The target was dynein light chain from Paragonimus.

Target sequence: MAQQTKATIIKAEMSDEAQEDAVHTAAEALDRFQEVTEIPEFIKKEFDKKYGPSWHCIVGTNFCSYFTHLQECFIYFSLNGRDYLLFKTPATERLDA

Starting minibinder sequence: RIRVRVDGEEVPPVVVLKDGNYYVDFQIRGVTFPFQIKEFSREEVEATLDVDGRLYRVVITPN

All structures and binding outcomes below were computed, and none was tested by experiment.

Step 1 introduced Val45→His and Glu46→Tyr into the starting binder, the first template, and predicted binding was greatly reduced. Val45 had rested against target Phe63, while Glu46 had contacted target Val36 and Thr37 and shared a backbone hydrogen bond with Val59. The variant could not be placed reliably, leaving the cause unresolved.

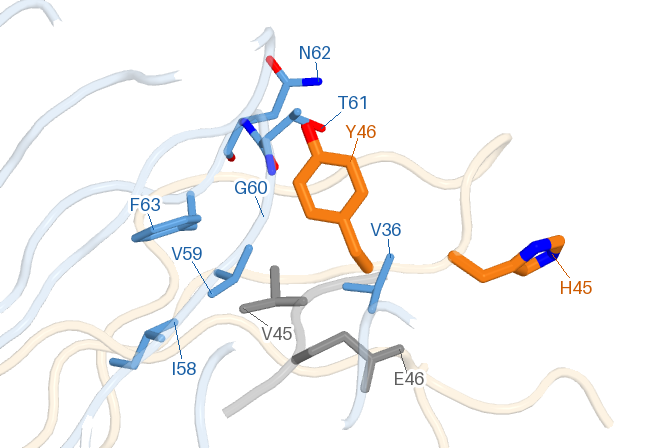
Glu46→Tyr and Val45→His are overlaid on the template's pose, with old side chains in gray, new ones in orange and target residues, including Val36, Val59 and Phe63, in blue. Here and below, any dashes link polar atoms that lie close in one sampled model; only those that persist from model to model count as bonds in the text.

In step 2, Pro34→Trp had a negative predicted effect. The proline had only grazed target Tyr66. A bulky indole may have fitted poorly there, or the strand may have needed proline's rigidity, but no dependable model of the complex emerged.

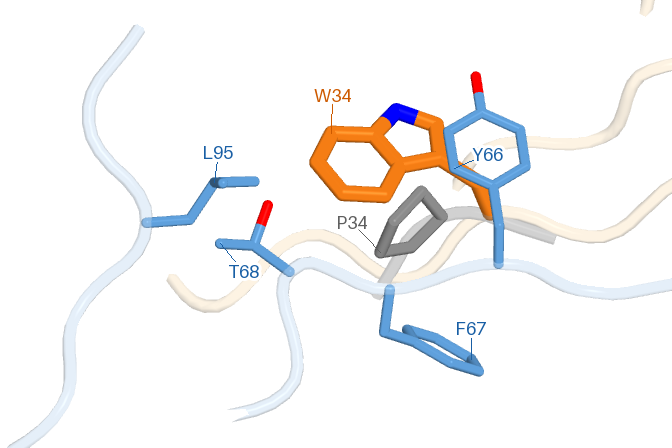
Pro34→Trp is shown with target Tyr66, Phe67, Thr68 and Leu95.

Step 3 combined Pro34→Leu, Gln36→Val, Val45→Met and Asp50→Trp, for a large predicted loss. Gln36 had paired with the backbone of target Cys64, and Asp50 had formed a salt bridge with target Lys44. Tryptophan cannot supply that charge, although the binding mode was too uncertain to implicate any one substitution.

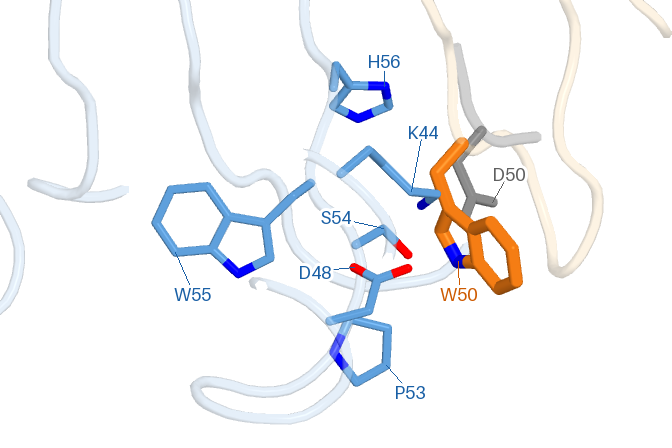
Asp50→Trp is overlaid on the template's pose near target Lys44, Asp48, Ser54 and His56.

Step 4 made the single substitution Thr48→Ala, and predicted binding was greatly improved. Threonine had contacted Pro40, Glu41 and Lys44 on a target helix and hydrogen-bonded to the Glu41 backbone. Alanine gave up that bond and the Lys44 contact but kept the rest, along with backbone pairing to target Cys57. The smaller side chain probably let the binder strand settle more comfortably against the helix. This variant became the template.

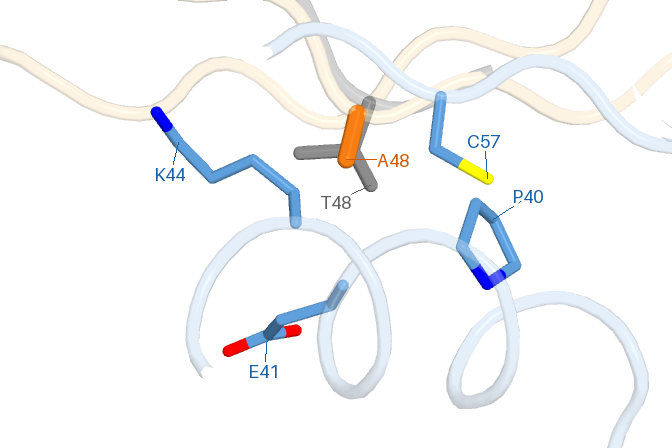
Thr48→Ala is shown with target Pro40, Glu41, Lys44 and Cys57.

With Ala48→Phe and Asp50→Asn, the step 5 variant was expected to be a much weaker binder. No trustworthy bound structure was obtained. Phenylalanine plausibly crowded target Pro40 and Glu41, while asparagine removed the charge that had paired with target Lys44.

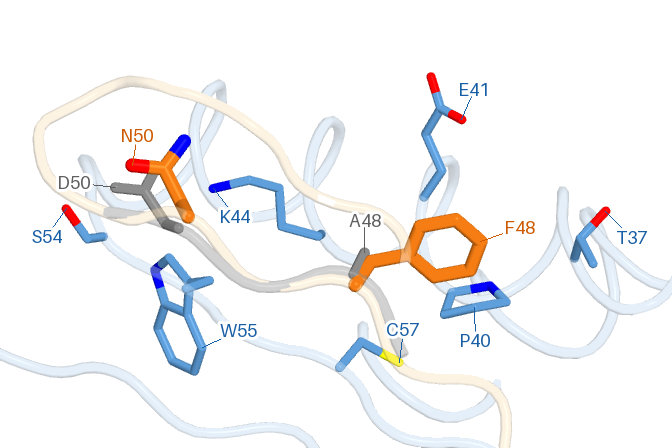
Asp50→Asn and Ala48→Phe are overlaid on the template's pose beside target Pro40, Glu41, Lys44 and Ser54.

Step 6, Phe33→His with Ile37→Ser, had a strongly negative predicted effect. Histidine lost phenylalanine's contact with target Leu95, and serine brushed only target Phe63, where isoleucine had also reached Asn62. Binder Tyr23 and Pro34 both lost contact with target Tyr66, suggesting that the two polar replacements had loosened a wider hydrophobic patch.

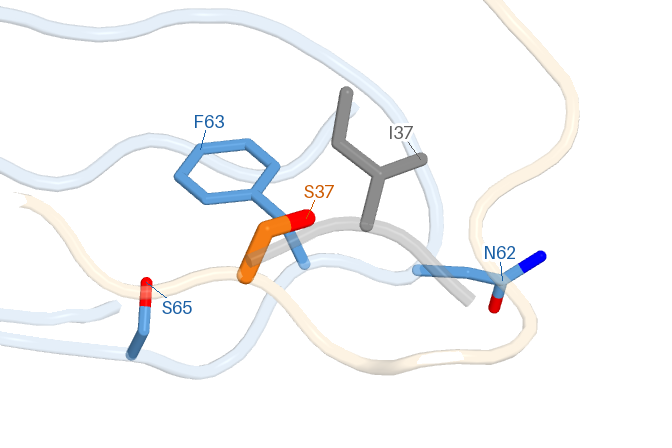
Ile37→Ser is shown with target Asn62, Phe63 and Ser65.

Step 7 brought Lys38→Leu, Glu43→Gln, Glu44→Phe and Glu46→Ile together, and predicted binding was reduced. Leu38 met target Cys64 but lacked the earlier backbone bond to target Asn62, from which binder Phe40 also disengaged. Gln43 dropped a hydrogen bond to target Thr61. Phe44 made only glancing contacts, and the added reach of Ile46 to target Pro40 apparently did not compensate.

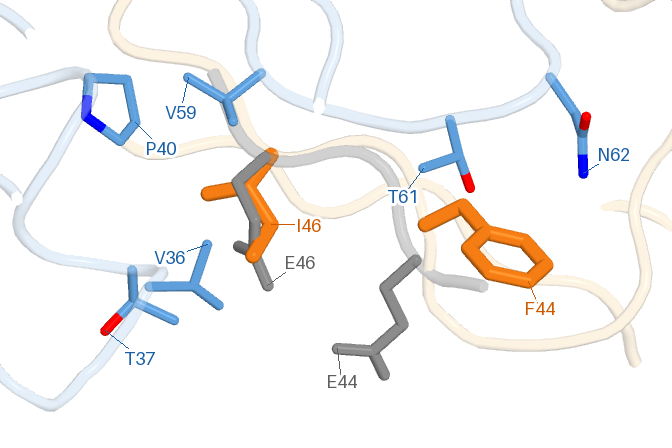
Glu46→Ile and Glu44→Phe appear with target Val36, Thr37, Pro40, Val59 and Thr61.

In step 8, Pro34→Ile and Leu49→Gln produced a large predicted loss. Ile34 still lay against target Tyr66, but both it and binder Phe35 lost contact with target Phe67. New hydrogen bonds, from Gln49 to target His56 and from Asp50 to target Ser54, seemed a poor exchange for that nonpolar packing.

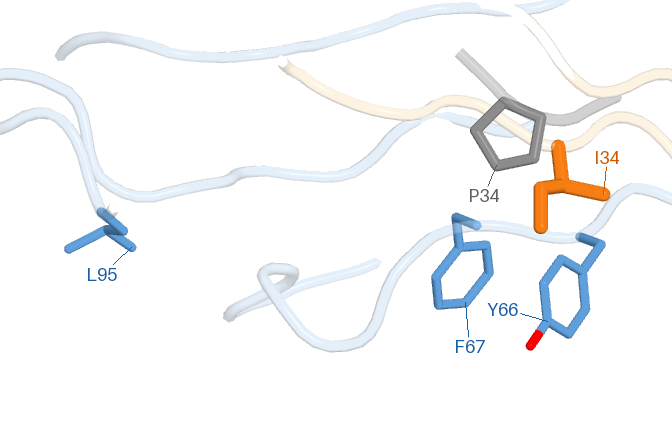
Pro34→Ile is shown with target Tyr66, Phe67 and Leu95.

Step 9 paired Phe35→Ile with Glu46→Val, and the predicted effect was positive. Residue 35 shifted from target Ile58 and Phe67 to Phe63. Val46 kept the glutamate's contacts and added packing against target Pro40 and Val59. Both new residues are hydrophobic and β-branched, which may have suited strands lying on a largely nonpolar surface, but their contributions were not separated. Both were carried forward.

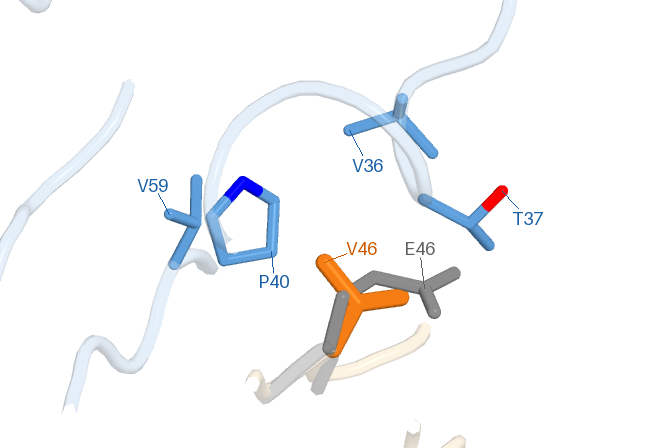
Glu46→Val is shown with target Val36, Thr37, Pro40 and Val59.

Step 10 introduced Phe40→Glu, Ser41→Ala, Val45→Ile and Val46→Tyr, giving a predicted gain and a new template. Ile45 stayed against target Phe63, while loop residues Glu40 and Ala41 only skimmed target Asn62. Tyr46 retained target Val36, Thr37 and the backbone bond to Val59, but lost valine's extra packing. These contacts did not explain the gain. The acceptance of Tyr46 pointed to His45 as the likelier liability in step 1, although the template had since changed.

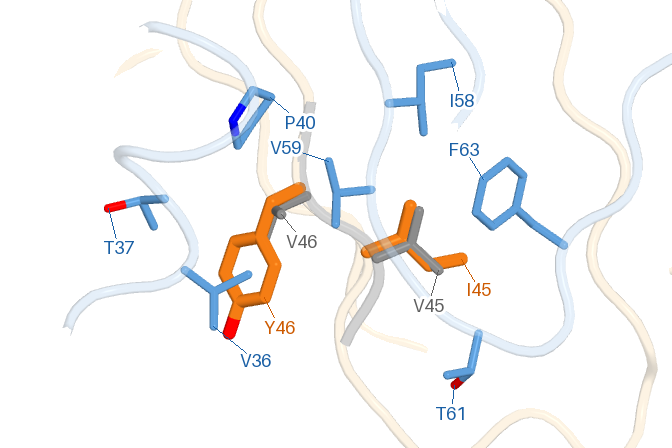
Val46→Tyr and Val45→Ile appear with target Val36, Thr37, Val59 and Phe63.

In step 11, Glu40→Ile, Ala41→Gln, Leu49→Thr and Asp50→His sharply reduced predicted binding. Gln41 gained hydrogen bonds to target Thr61 and Asn62, as did Thr49 to target His56. His50, however, replaced the salt bridge to target Lys44 with a hydrogen bond, and binder Ile35 lost target Phe63. Those losses may have outweighed the new bonds, which at an exposed surface compete with water.

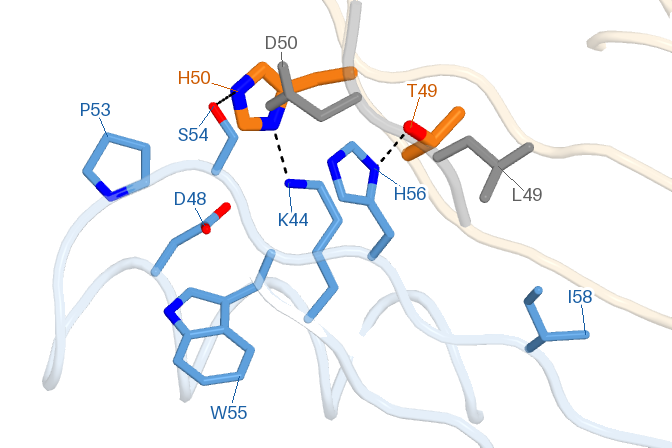
Asp50→His and Leu49→Thr appear with target Lys44, Ser54 and His56.

The step 12 variant, carrying Ile35→Val, Asp50→Asn, Asp52→Met and Arg57→Leu, was inferior by the score. Two salt bridges disappeared, from Asp50 to target Lys44 and from Arg57 to target Glu41. The shorter Val35 barely reached target Ile58 and Phe63, and Met52 lost faint contacts with target Glu93 and Arg94. Poorer charge pairing and looser packing could both have contributed.

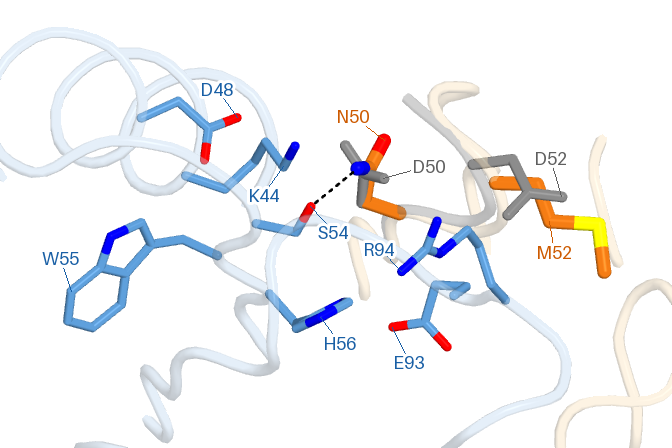
Asp50→Asn and Asp52→Met appear with target Lys44, Ser54, Glu93 and Arg94.

Step 13 made Glu40→Ile alone, and predicted binding was essentially unchanged. Either side chain only grazed target Asn62, consistent with a tolerant loop position and suggesting that this substitution had not driven the loss in step 11. The template kept Glu40.

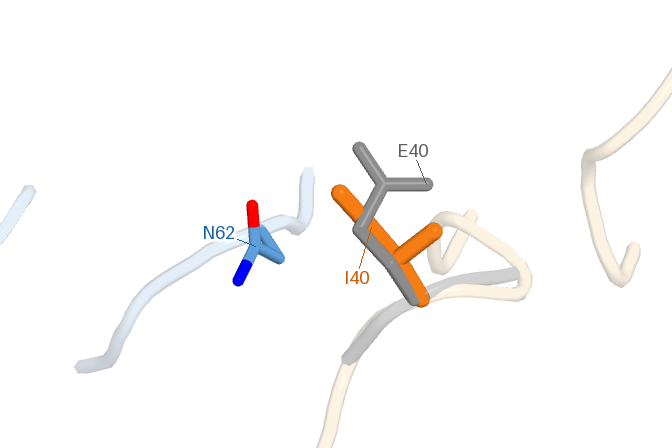
Glu40→Ile is shown beside target Asn62.

Step 14 combined Glu43→Met, Tyr46→Met, Ala48→Glu and Asp52→Asn, with a strongly negative predicted effect. Glu48 placed a longer, acidic side chain close to target Glu41, probably adding repulsion to crowding, and binder Leu55 lost its contact with that residue. Met43 gave up the hydrogen bond to target Thr61 and Asn52 had no lasting partner, whereas Met46 gained target Pro40.

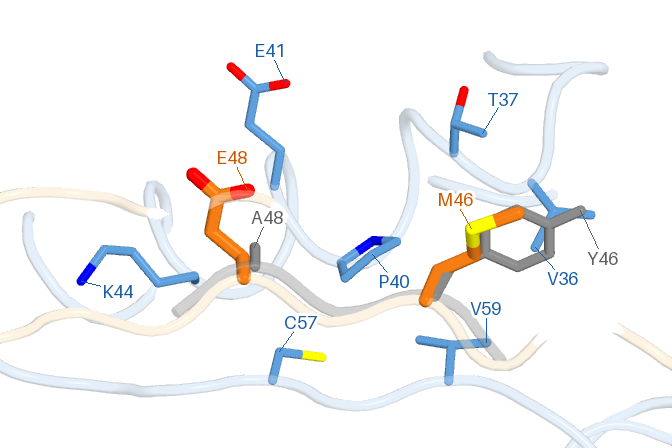
Tyr46→Met and Ala48→Glu appear with target Val36, Pro40, Glu41 and Lys44.

After Ala48→Tyr in step 15, the design was expected to be a weaker binder. Tyrosine kept alanine's contacts and extended to target Lys44 and Lys45, but binder Leu55 lost its packing against target Glu41 and Lys44. The ring thus appeared to touch more of the helix at the cost of displacing a neighbor.

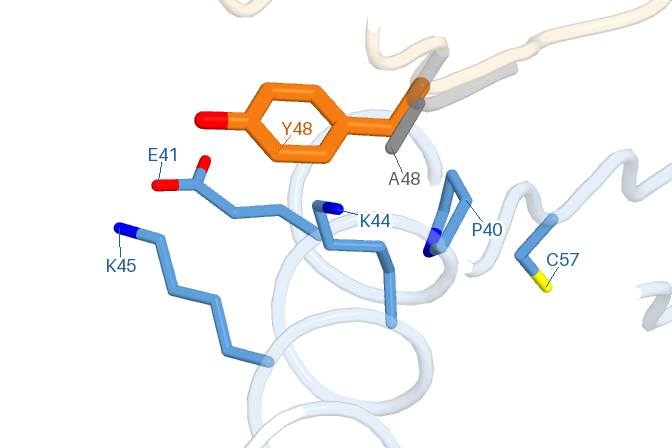
Ala48→Tyr is shown with target Pro40, Glu41, Lys44 and Lys45.

Step 16 introduced Lys38→Ser, Tyr46→Val, Ala48→Val and Asp50→Glu, for a predicted loss. All four positions kept their backbone hydrogen bonds, and Glu50 preserved the salt bridge to target Lys44. Binder Leu55 again lost target Glu41, hinting that even valine was too bulky at position 48, although that substitution was not isolated.

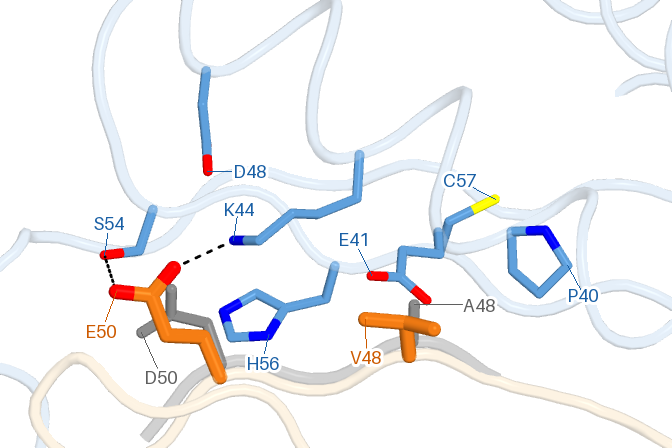
Asp50→Glu and Ala48→Val appear with target Pro40, Glu41, Lys44 and Ser54.

The best design overall was the step 10 template, which was expected to be a much stronger binder than the start. Its net substitutions were Phe35→Ile, Phe40→Glu, Ser41→Ala, Val45→Ile, Glu46→Tyr and Thr48→Ala.

Final sequence: RIRVRVDGEEVPPVVVLKDGNYYVDFQIRGVTFPIQIKEEAREEIYAALDVDGRLYRVVITPN

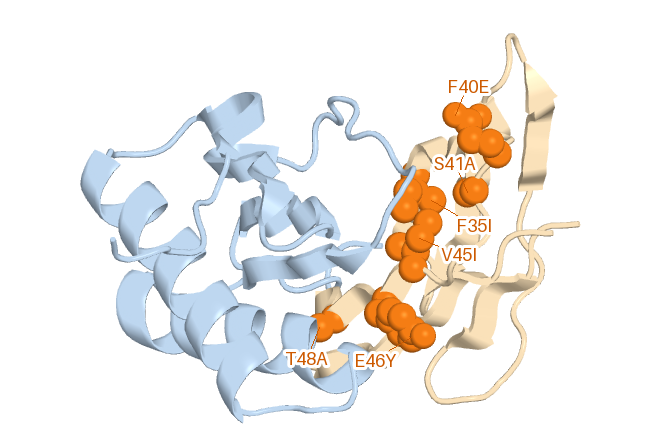
The final complex is shown with the target in pale blue, the binder in pale orange and side chains that differ from the start as orange spheres.

The predictions favored a binder that paired two strands with the target backbone, joining binder residues 36 and 38 to target Cys64 and Asn62, and binder residues 46 and 48 to target Val59 and Cys57. The clearest side-chain preference was for a small residue, alanine, at binder position 48, facing the target helix. Hydrophobic packing accompanied this: Pro34 on target Tyr66, Ile35 and Ile45 on target Phe63, Ala47 on target Ile58 and Leu49 on target His56. Binder position 46 accommodated valine or tyrosine, and position 40 was permissive.

The favored design also kept Asp50 opposite target Lys44, Arg57 opposite target Glu41 and Glu43 bonded to target Thr61, although these three were only ever replaced alongside other residues. The predictions argued against bulk at binder position 48 and against replacing Pro34. Less directly, they disfavored removing the salt bridges, placing an acid near target Glu41, or putting polar side chains at binder positions 33, 37, 45 and 49, even where new hydrogen bonds formed.